Designing a minibinder against a Flammeovirga DUF4174 protein

The binder covers a surface of this DUF4174 domain-containing protein where helices, strands and proline-rich loops meet, mixing hydrophobic side chains with charged ones.

Target sequence: MKYFTFLVFFLLANSLLAQDNESQRFLQRGDTIFPIELRDLKNKPYVTPGIGEKVLLIFYPDPDNPHQNDEFVTESKQWKFPLDEFLAYGIVNLKDTPLPNPIIRFMLRMLRKRSKREANALVLTDPKGTLQKEWNTGDCNNAITILLVDKTGEVLFFKAGKLTKEETNFVIKEICDHLTTCHKMTPEEMKEFELDD

Starting minibinder, 81 residues: GKKKKKKKKKLNKSIKAAIDLAQYIYIFINFFGSSKKIKKKFEKFIDYLEKLLEEYQKKGKEVDAKDIEELLLEFFEYLDK

This is the structural model for those sequences.
């Protein structure tokens, strides 16, 4: 009885551990992401660009917490990154919004027409939660997710939530360490950047 | 303010959607835009939208999709000034 019970328990425990390992391990530093098909602002299929090619800073916002990571955004925008090596873009989490997706997409398109800088920014939408499933991110709802990926597609940083000041500094340092040039903008560069609308 | 808890919790989905839209706009202007001019105009629009929705709640008026479209058009006209 003891040996039979132990053997059955051992087999069950190993099966549960295998399932728990898969379900517990979400996207983290060191993992590799692959391109996925999302939707652009006209609801056309659009594959996530730059994976395996550039350092990527990807935002995955949920509107329920719109001010989350304002400090990270303010700090990171003070830095100038070479555009041939770096790409930042947003993916709007539209899975649980009560507003019809076409209205949200239309609004975002109209905003882009009114700013040259915003017109050059890439914005995708995720109406079905494809990103969370395919990249195994875990729950990104009610958060503004920050994802940093190197030129090989390897994750350098991932968090669904507010970054601390230490995490903000870490992300900016990681970006700069993977680029050939990187500098904090001078006051004159910042003035030109803010006036270029 | 008066306690409209029952109306507030059952406020039509169009008002909630309008608030969500404003939050989406804020996120994208903040994260992908850098224009202080557009951000200031958008903040004023948010104030206007909140006041308008309070008046709709006081009057018991429903907000439908056409009302949202008209608000968006008014906002874009405001941006172009």
């Amino acid at each position: 009885m003891k040996y039979f019970t132990f053997l059955v328990f051992f087999l069950l425990a190993n099966s549960l551990l295998a399932q728990d390992n898969e379900s517990q391990r979400f996207l983290q530093r060191g993992d590799t992401i692959f391109p996925i098909e999302l939707r652009d602002l006209k609801n056309k299929p659009y594959v996530t660009p730059g994976i395996g090619e550039k350092v990527l800073l990807i935002f995955y916002p949920d509107p329920d917490n719109p001010h989350q990571n304002d400090e990270f955004v303010t700090e990171s925008k003070q830095w100038k990154f070479p555009l041939d090596e770096f790409l930042a873009y947003g993916i709007v989490n539209l899975k649980d919004t009560p507003l019809p997706n076409p209205i949200i997409r239309f609004m975002l398109r109209m905003l882009r027409k009114r700013s040259k800088r915003e017109a050059n920014a890439l914005v995708l939408t995720d109406p079905k939660g494809t990103l969370q499933k395919e990249w195994n991110t875990g729950d990104c709802n009610n958060a503004i997710t920050i994802l940093l990926v190197d030129k090989t597609g390897e994750v350098l940083f991932f968090k669904a939530g507010k970054l601390t000041k230490e995490e903000t500094n870490f992300v900016i340092k990681e970006i700069c360490d993977h680029l050939t040039t990187c500098h904090k903008m001078t006051p004159e560069e910042m003035k030109e950047f803010e006036l270029d609308d | 303010g008066k306690k409209k808890k029952k109306k507030k919790k059952k406020l039509n989905k169009s008002i909630k959607a309008a608030i969500d839209l404003a939050q989406y706009i804020y996120i994208f202007i903040n994260f992908f835009g850098s224009s202080k001019k557009i951000k200031k105009k958008f903040e004023k629009f948010i104030d206007y939208l909140e006041k308008l929705l309070e008046e709709y709640q006081k009057k018991g008026k429903e907000v439908d999709a056409k009302d949202i479209e008209e608000l968006l058009l008014e906002f874009f006209e405001y941006l172009d000034k």

All structures here, and all judgments of whether binding rises, falls or holds, are computed rather than measured. Mutations are always in the binder, and each design is compared with the current lead, initially the starting sequence.

1. Design Y26V/F28Q/F31Y alters the binder's first helix. Y26 hydrogen-bonds to target H67 and D70, F28 lies against target L108 and V123, and F31 meets target F59, V73 and I144. Should we expect it to keep, gain or lose binding? It is predicted to lose binding, and no reliable bound arrangement emerges. Lost hydrogen bonds or added polarity among hydrophobic neighbours could be responsible, but the mutations cannot be judged separately.

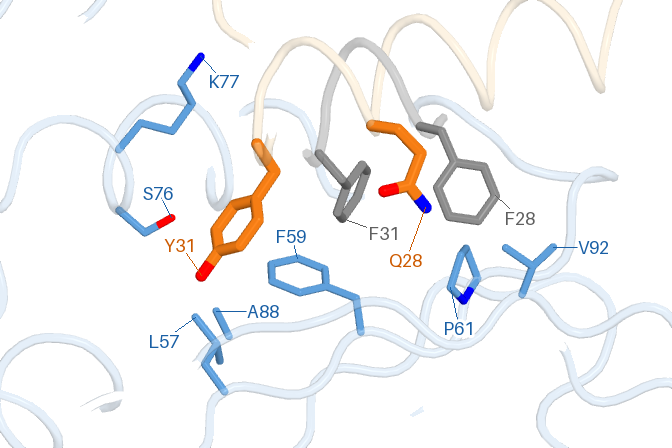
F31Y and F28Q near target F59, P61, K77 and V92, with old side chains gray, new ones orange and target residues blue. Throughout, dashed lines are the polar contacts of just the one model drawn; the text follows the consensus of the predictions, so the two can differ.

2. Binder Y24 nestles among target P63, V92, L94 and I104 and hydrogen-bonds to the backbone of N93. How would you rate Y24H: helpful, harmful or neutral? Harmful, by prediction, with the binder's placement now uncertain. Histidine is shorter and more polar, so it probably cannot both fill this hydrophobic site and reach the backbone.

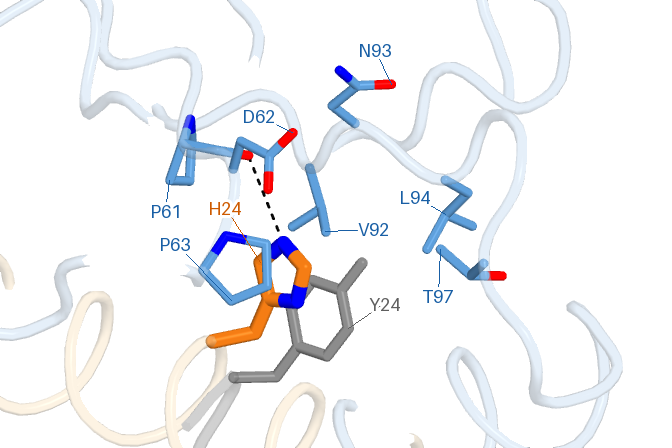
Y24H with target P63, V92, N93 and L94.

3. A17S/Y24T/N30Q replaces that same tyrosine, along with A17, which grazes target L99, and N30, which hydrogen-bonds to target D70 and, through its own backbone, to K77. Is this likely to hurt the interaction? Yes, the prediction is worse, and the complex is poorly defined. Losing the tyrosine is a plausible cause, given Y24H, though the other mutations may contribute.

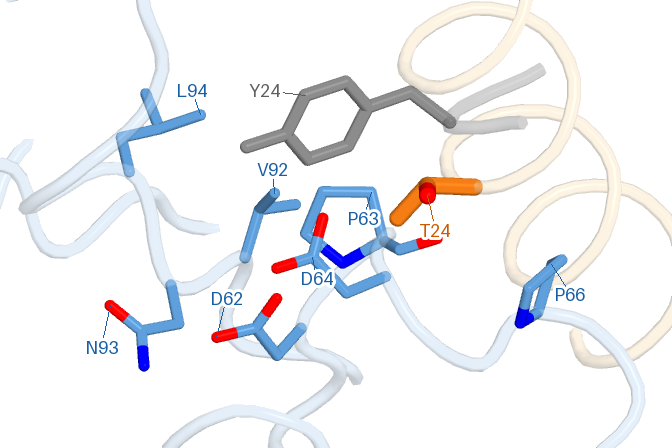
Y24T, laid onto the earlier design's pose, near target P63, V92, N93 and L94.

4. In I27E/L79I, the original I27 sits against target P61, P63, P66 and I144, while L79, in the third helix, touches target R114. Does the pair hurt binding? Yes, predicted binding falls, with no dependable model of the complex. Burying a charge among prolines is probably costly, although L79I is not tested alone.

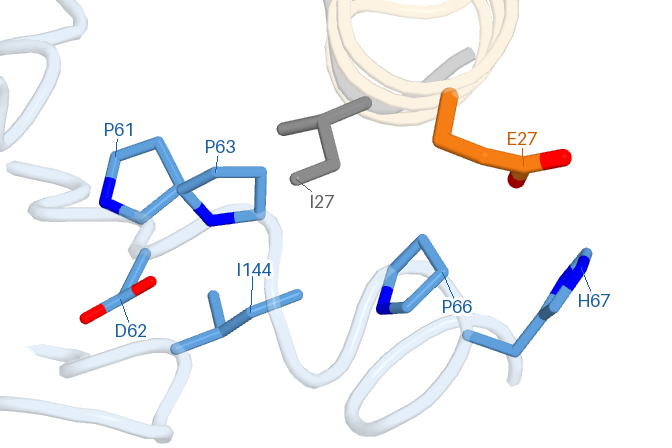
I27E among target P61, P63, P66 and I144.

5. F28H/N30D changes the ring beside target L108 and V123 and the amide bonded to target D70. Is it an upgrade over the current lead? No, it is a predicted downgrade, without a trustworthy placement. Aspartate may repel D70, and histidine may be too polar for its surroundings; either could account for the loss.

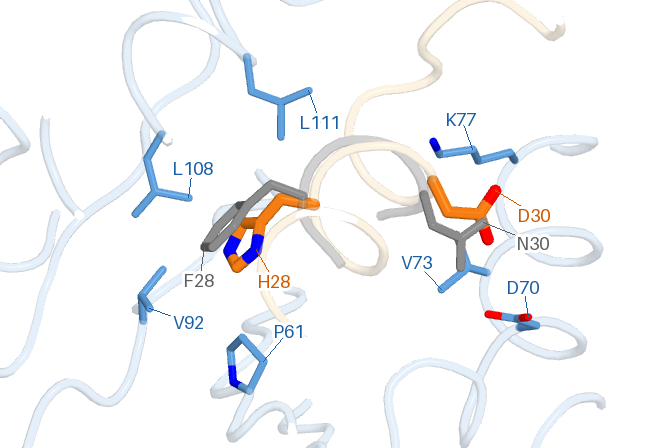
F28H and N30D near target D70, K77, V92 and L108.

6. I27N changes only the isoleucine facing the target's prolines and I144. Would you expect binding to hold, rise or fall? It is expected to fall, and the binder finds no settled position. Since an uncharged polar residue also fares poorly, this site appears to need hydrophobic contact.

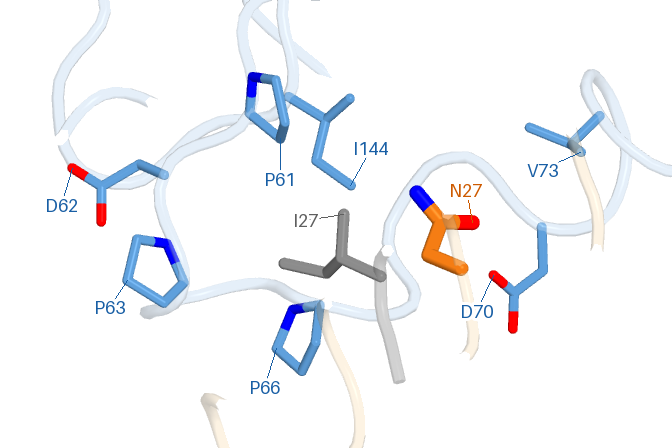
I27N with target P61, P63, P66 and I144.

7. Binder E74, in the third helix, has no lasting contact with the target. Does E74T help, hurt or do nothing? It helps greatly in the prediction and becomes the current lead. The threonine makes no lasting contact either. Elsewhere, binder K16 gains a salt bridge to target D64 and binder I68 meets target L99, while binder I27 and F32 lose touch with target I144 and Y89, respectively. The effect seems indirect, and the contacts do not explain its size.

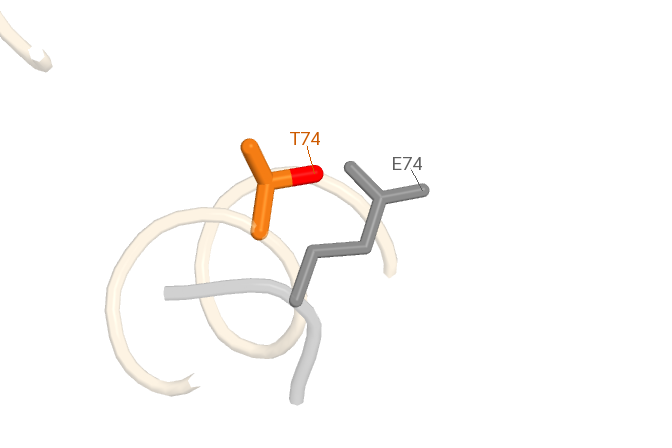
E74T, with no target residue close enough to be drawn.

8. Binder F76 rests on a target helix, against M107, M110, L111 and R114. Is F76W likely to harm the interaction? Yes, it is predicted to do so severely, leaving no credible bound model. Tryptophan is also aromatic, but its larger ring system may not fit between the helices.

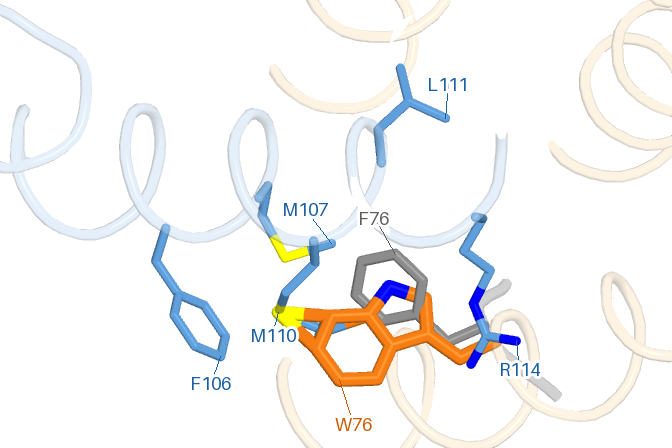
F76W beside target M107, M110, L111 and R114.

9. Next comes D20N/Y26F/S34K. D20 hydrogen-bonds to target T97 but lies near the like-charged D64, Y26 bonds to target H67 and D70, and S34 brushes target R117 and D197. Does this combination hurt binding? Yes, the computed loss is large, and the placement is unreliable. Any relief of repulsion may be outweighed by losing the tyrosine hydroxyl or bringing lysine near R117.

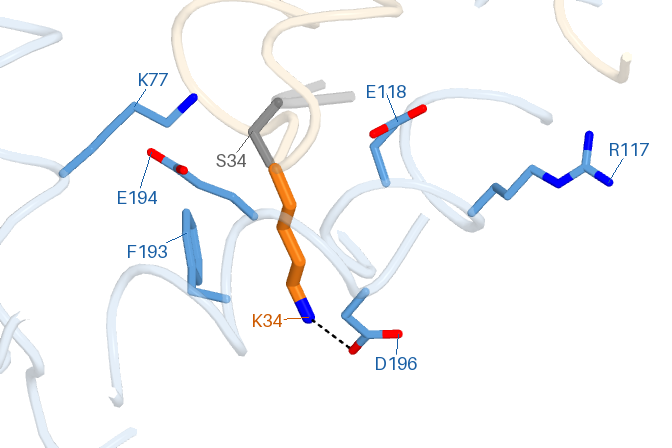
S34K near target K77, R117, E118 and D196.

10. N30R replaces the asparagine that hydrogen-bonds to target D70 and K77. Is it an upgrade? Yes, it is a predicted upgrade and the new lead. Arginine forms a salt bridge with D70 and hydrogen-bonds to that residue's backbone and to target T74. Binder I27 also regains target I144. Length and positive charge probably suit this acidic spot, offering a pairing that the earlier glutamine and aspartate could not.

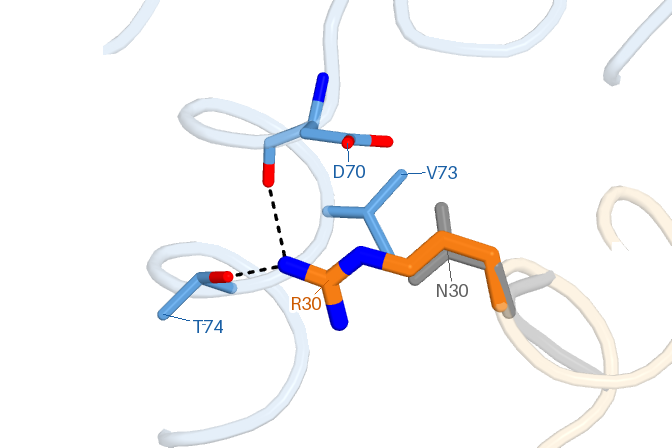
N30R with target D70, V73 and T74.

11. Binder Q23 leans on target P63 and P66. Is Q23N expected to keep, gain or lose binding? It is expected to gain, and is carried forward. Asparagine still touches both prolines and adds a hydrogen bond to the P63 backbone, probably because the shorter chain positions its amide better. Binder D20 picks up contact with P63 as binder I27 loses it.

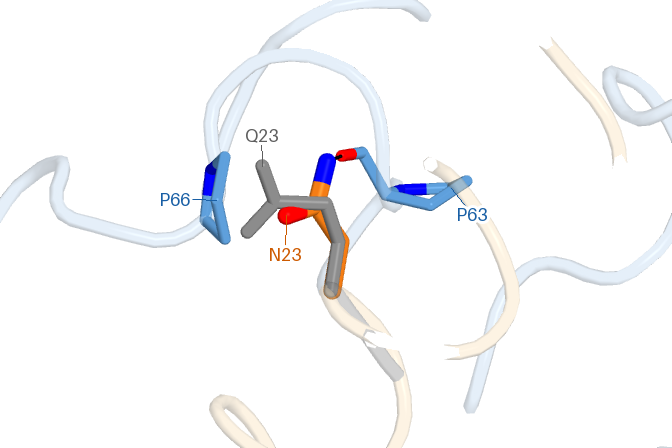
Q23N against target P63 and P66.

12. In K16R/Y26F, the original K16 forms a salt bridge with target D64 and touches P98, while Y26 bonds to target H67 and D70. Helpful, harmful or neutral? Very harmful, according to the prediction, which yields no convincing complex. Arginine retains the charge, whereas phenylalanine lacks the hydroxyl, so Y26F is the likelier cause, though it is never tested alone.

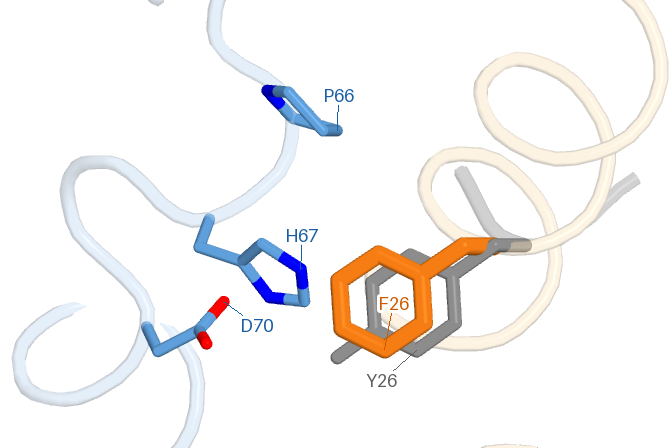
Y26F beside target P66, H67 and D70.

13. Y24G/Y26L/S35T replaces Y24, which lies among target P63, V92, L99 and I104, Y26, which bonds to target H67 and D70, and S35, which skims target D197. Is the interaction likely to suffer? Yes, it is predicted to suffer badly, with no clear binding position. Glycine would leave a hydrophobic site empty and leucine offers no side-chain hydrogen bonds, so both tyrosine losses plausibly contribute.

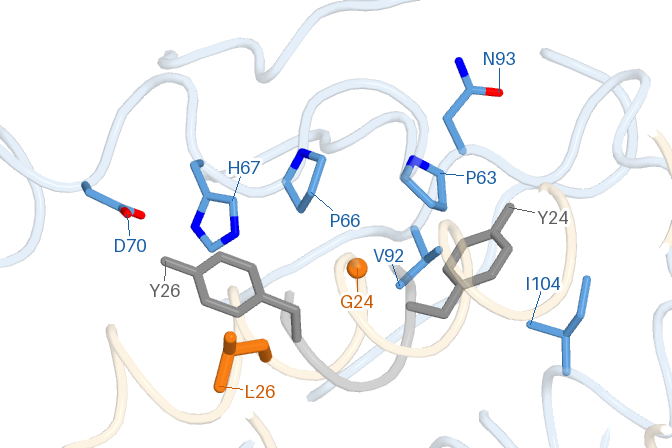
Y24G and Y26L near target P63, H67, D70, V92 and N93.

14. In I29L/I68L/E69M, only I68 starts with steady contacts, to target L99 and I103. Does this set hurt binding? No, it is predicted to help, and takes the lead. Binder L29 grazes target L111, L68 adds target P100, and M69 reaches target F106, although binder F75 and F76 lose target L111 and M107, respectively. Broader hydrophobic coverage may explain the gain, which belongs to the set as a whole.

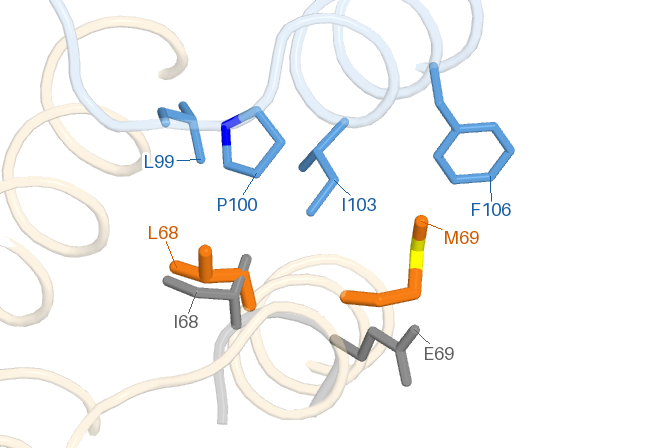
I68L and E69M with target L99, P100, I103 and F106.

15. F28G/I38Y removes a ring now touching target P61, V92, L108 and V123, and replaces an isoleucine with no stable target contact. Is this an upgrade? Yes, predicted binding improves, and both mutations are kept. G28 only brushes target L108 and L111, and Y38 only brushes target R114 and D196. However, binder F31 gains target V123, binder R30 adds a salt bridge to target D197, and binder Y24 trades target M107 for L94. The vacated space may let neighbours settle differently, which glutamine and histidine might not allow, but neither mutation is isolated.

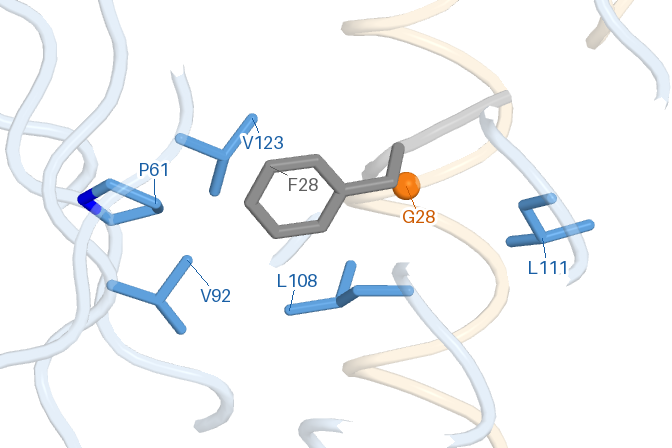
F28G near target P61, V92, L108, L111 and V123.

The best design overall carries Q23N/F28G/I29L/N30R/I38Y/I68L/E69M/E74T. It is predicted to bind far better than the start, with a confidently modelled interface.

Final sequence: GKKKKKKKKKLNKSIKAAIDLANYIYIGLRFFGSSKKYKKKFEKFIDYLEKLLEEYQKKGKEVDAKDLMELLLTFFEYLDK

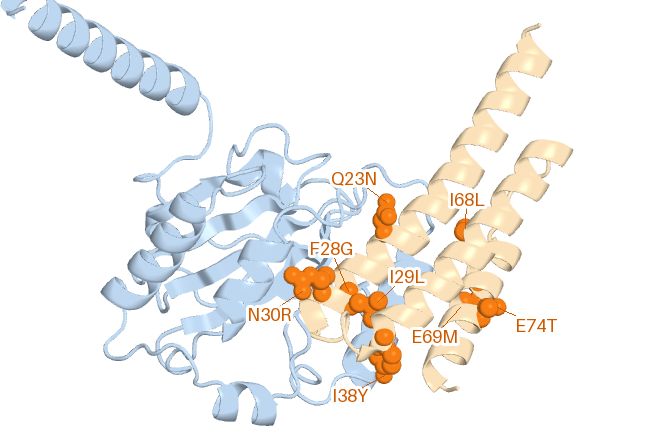
The final complex, with the target pale blue, the binder pale orange and side chains that differ from the start as orange spheres.

The predictions favor a binder whose first helix carries most of the interface: tyrosine at 24 for the target's hydrophobic site and N93 backbone, hydrophobic isoleucine at 27 against its prolines, and probably tyrosine at 26 for its H67 and D70. At the edges, they favor asparagine at 23 for the target's P63 backbone and arginine at 30 for its acidic D70. Binder F31 and F32 add aromatic packing, while position 28 needs no ring, at least alongside Y38.

On the third helix, they favor phenylalanine at 76, threonine over glutamate at 74 for unclear reasons, and, more tentatively, hydrophobic residues at 68 and 69 facing target L99 and F106. They argue against polar residues at 27, tryptophan at 76 and replacing Y24, and every tested combination that removes Y26 also lowers predicted binding.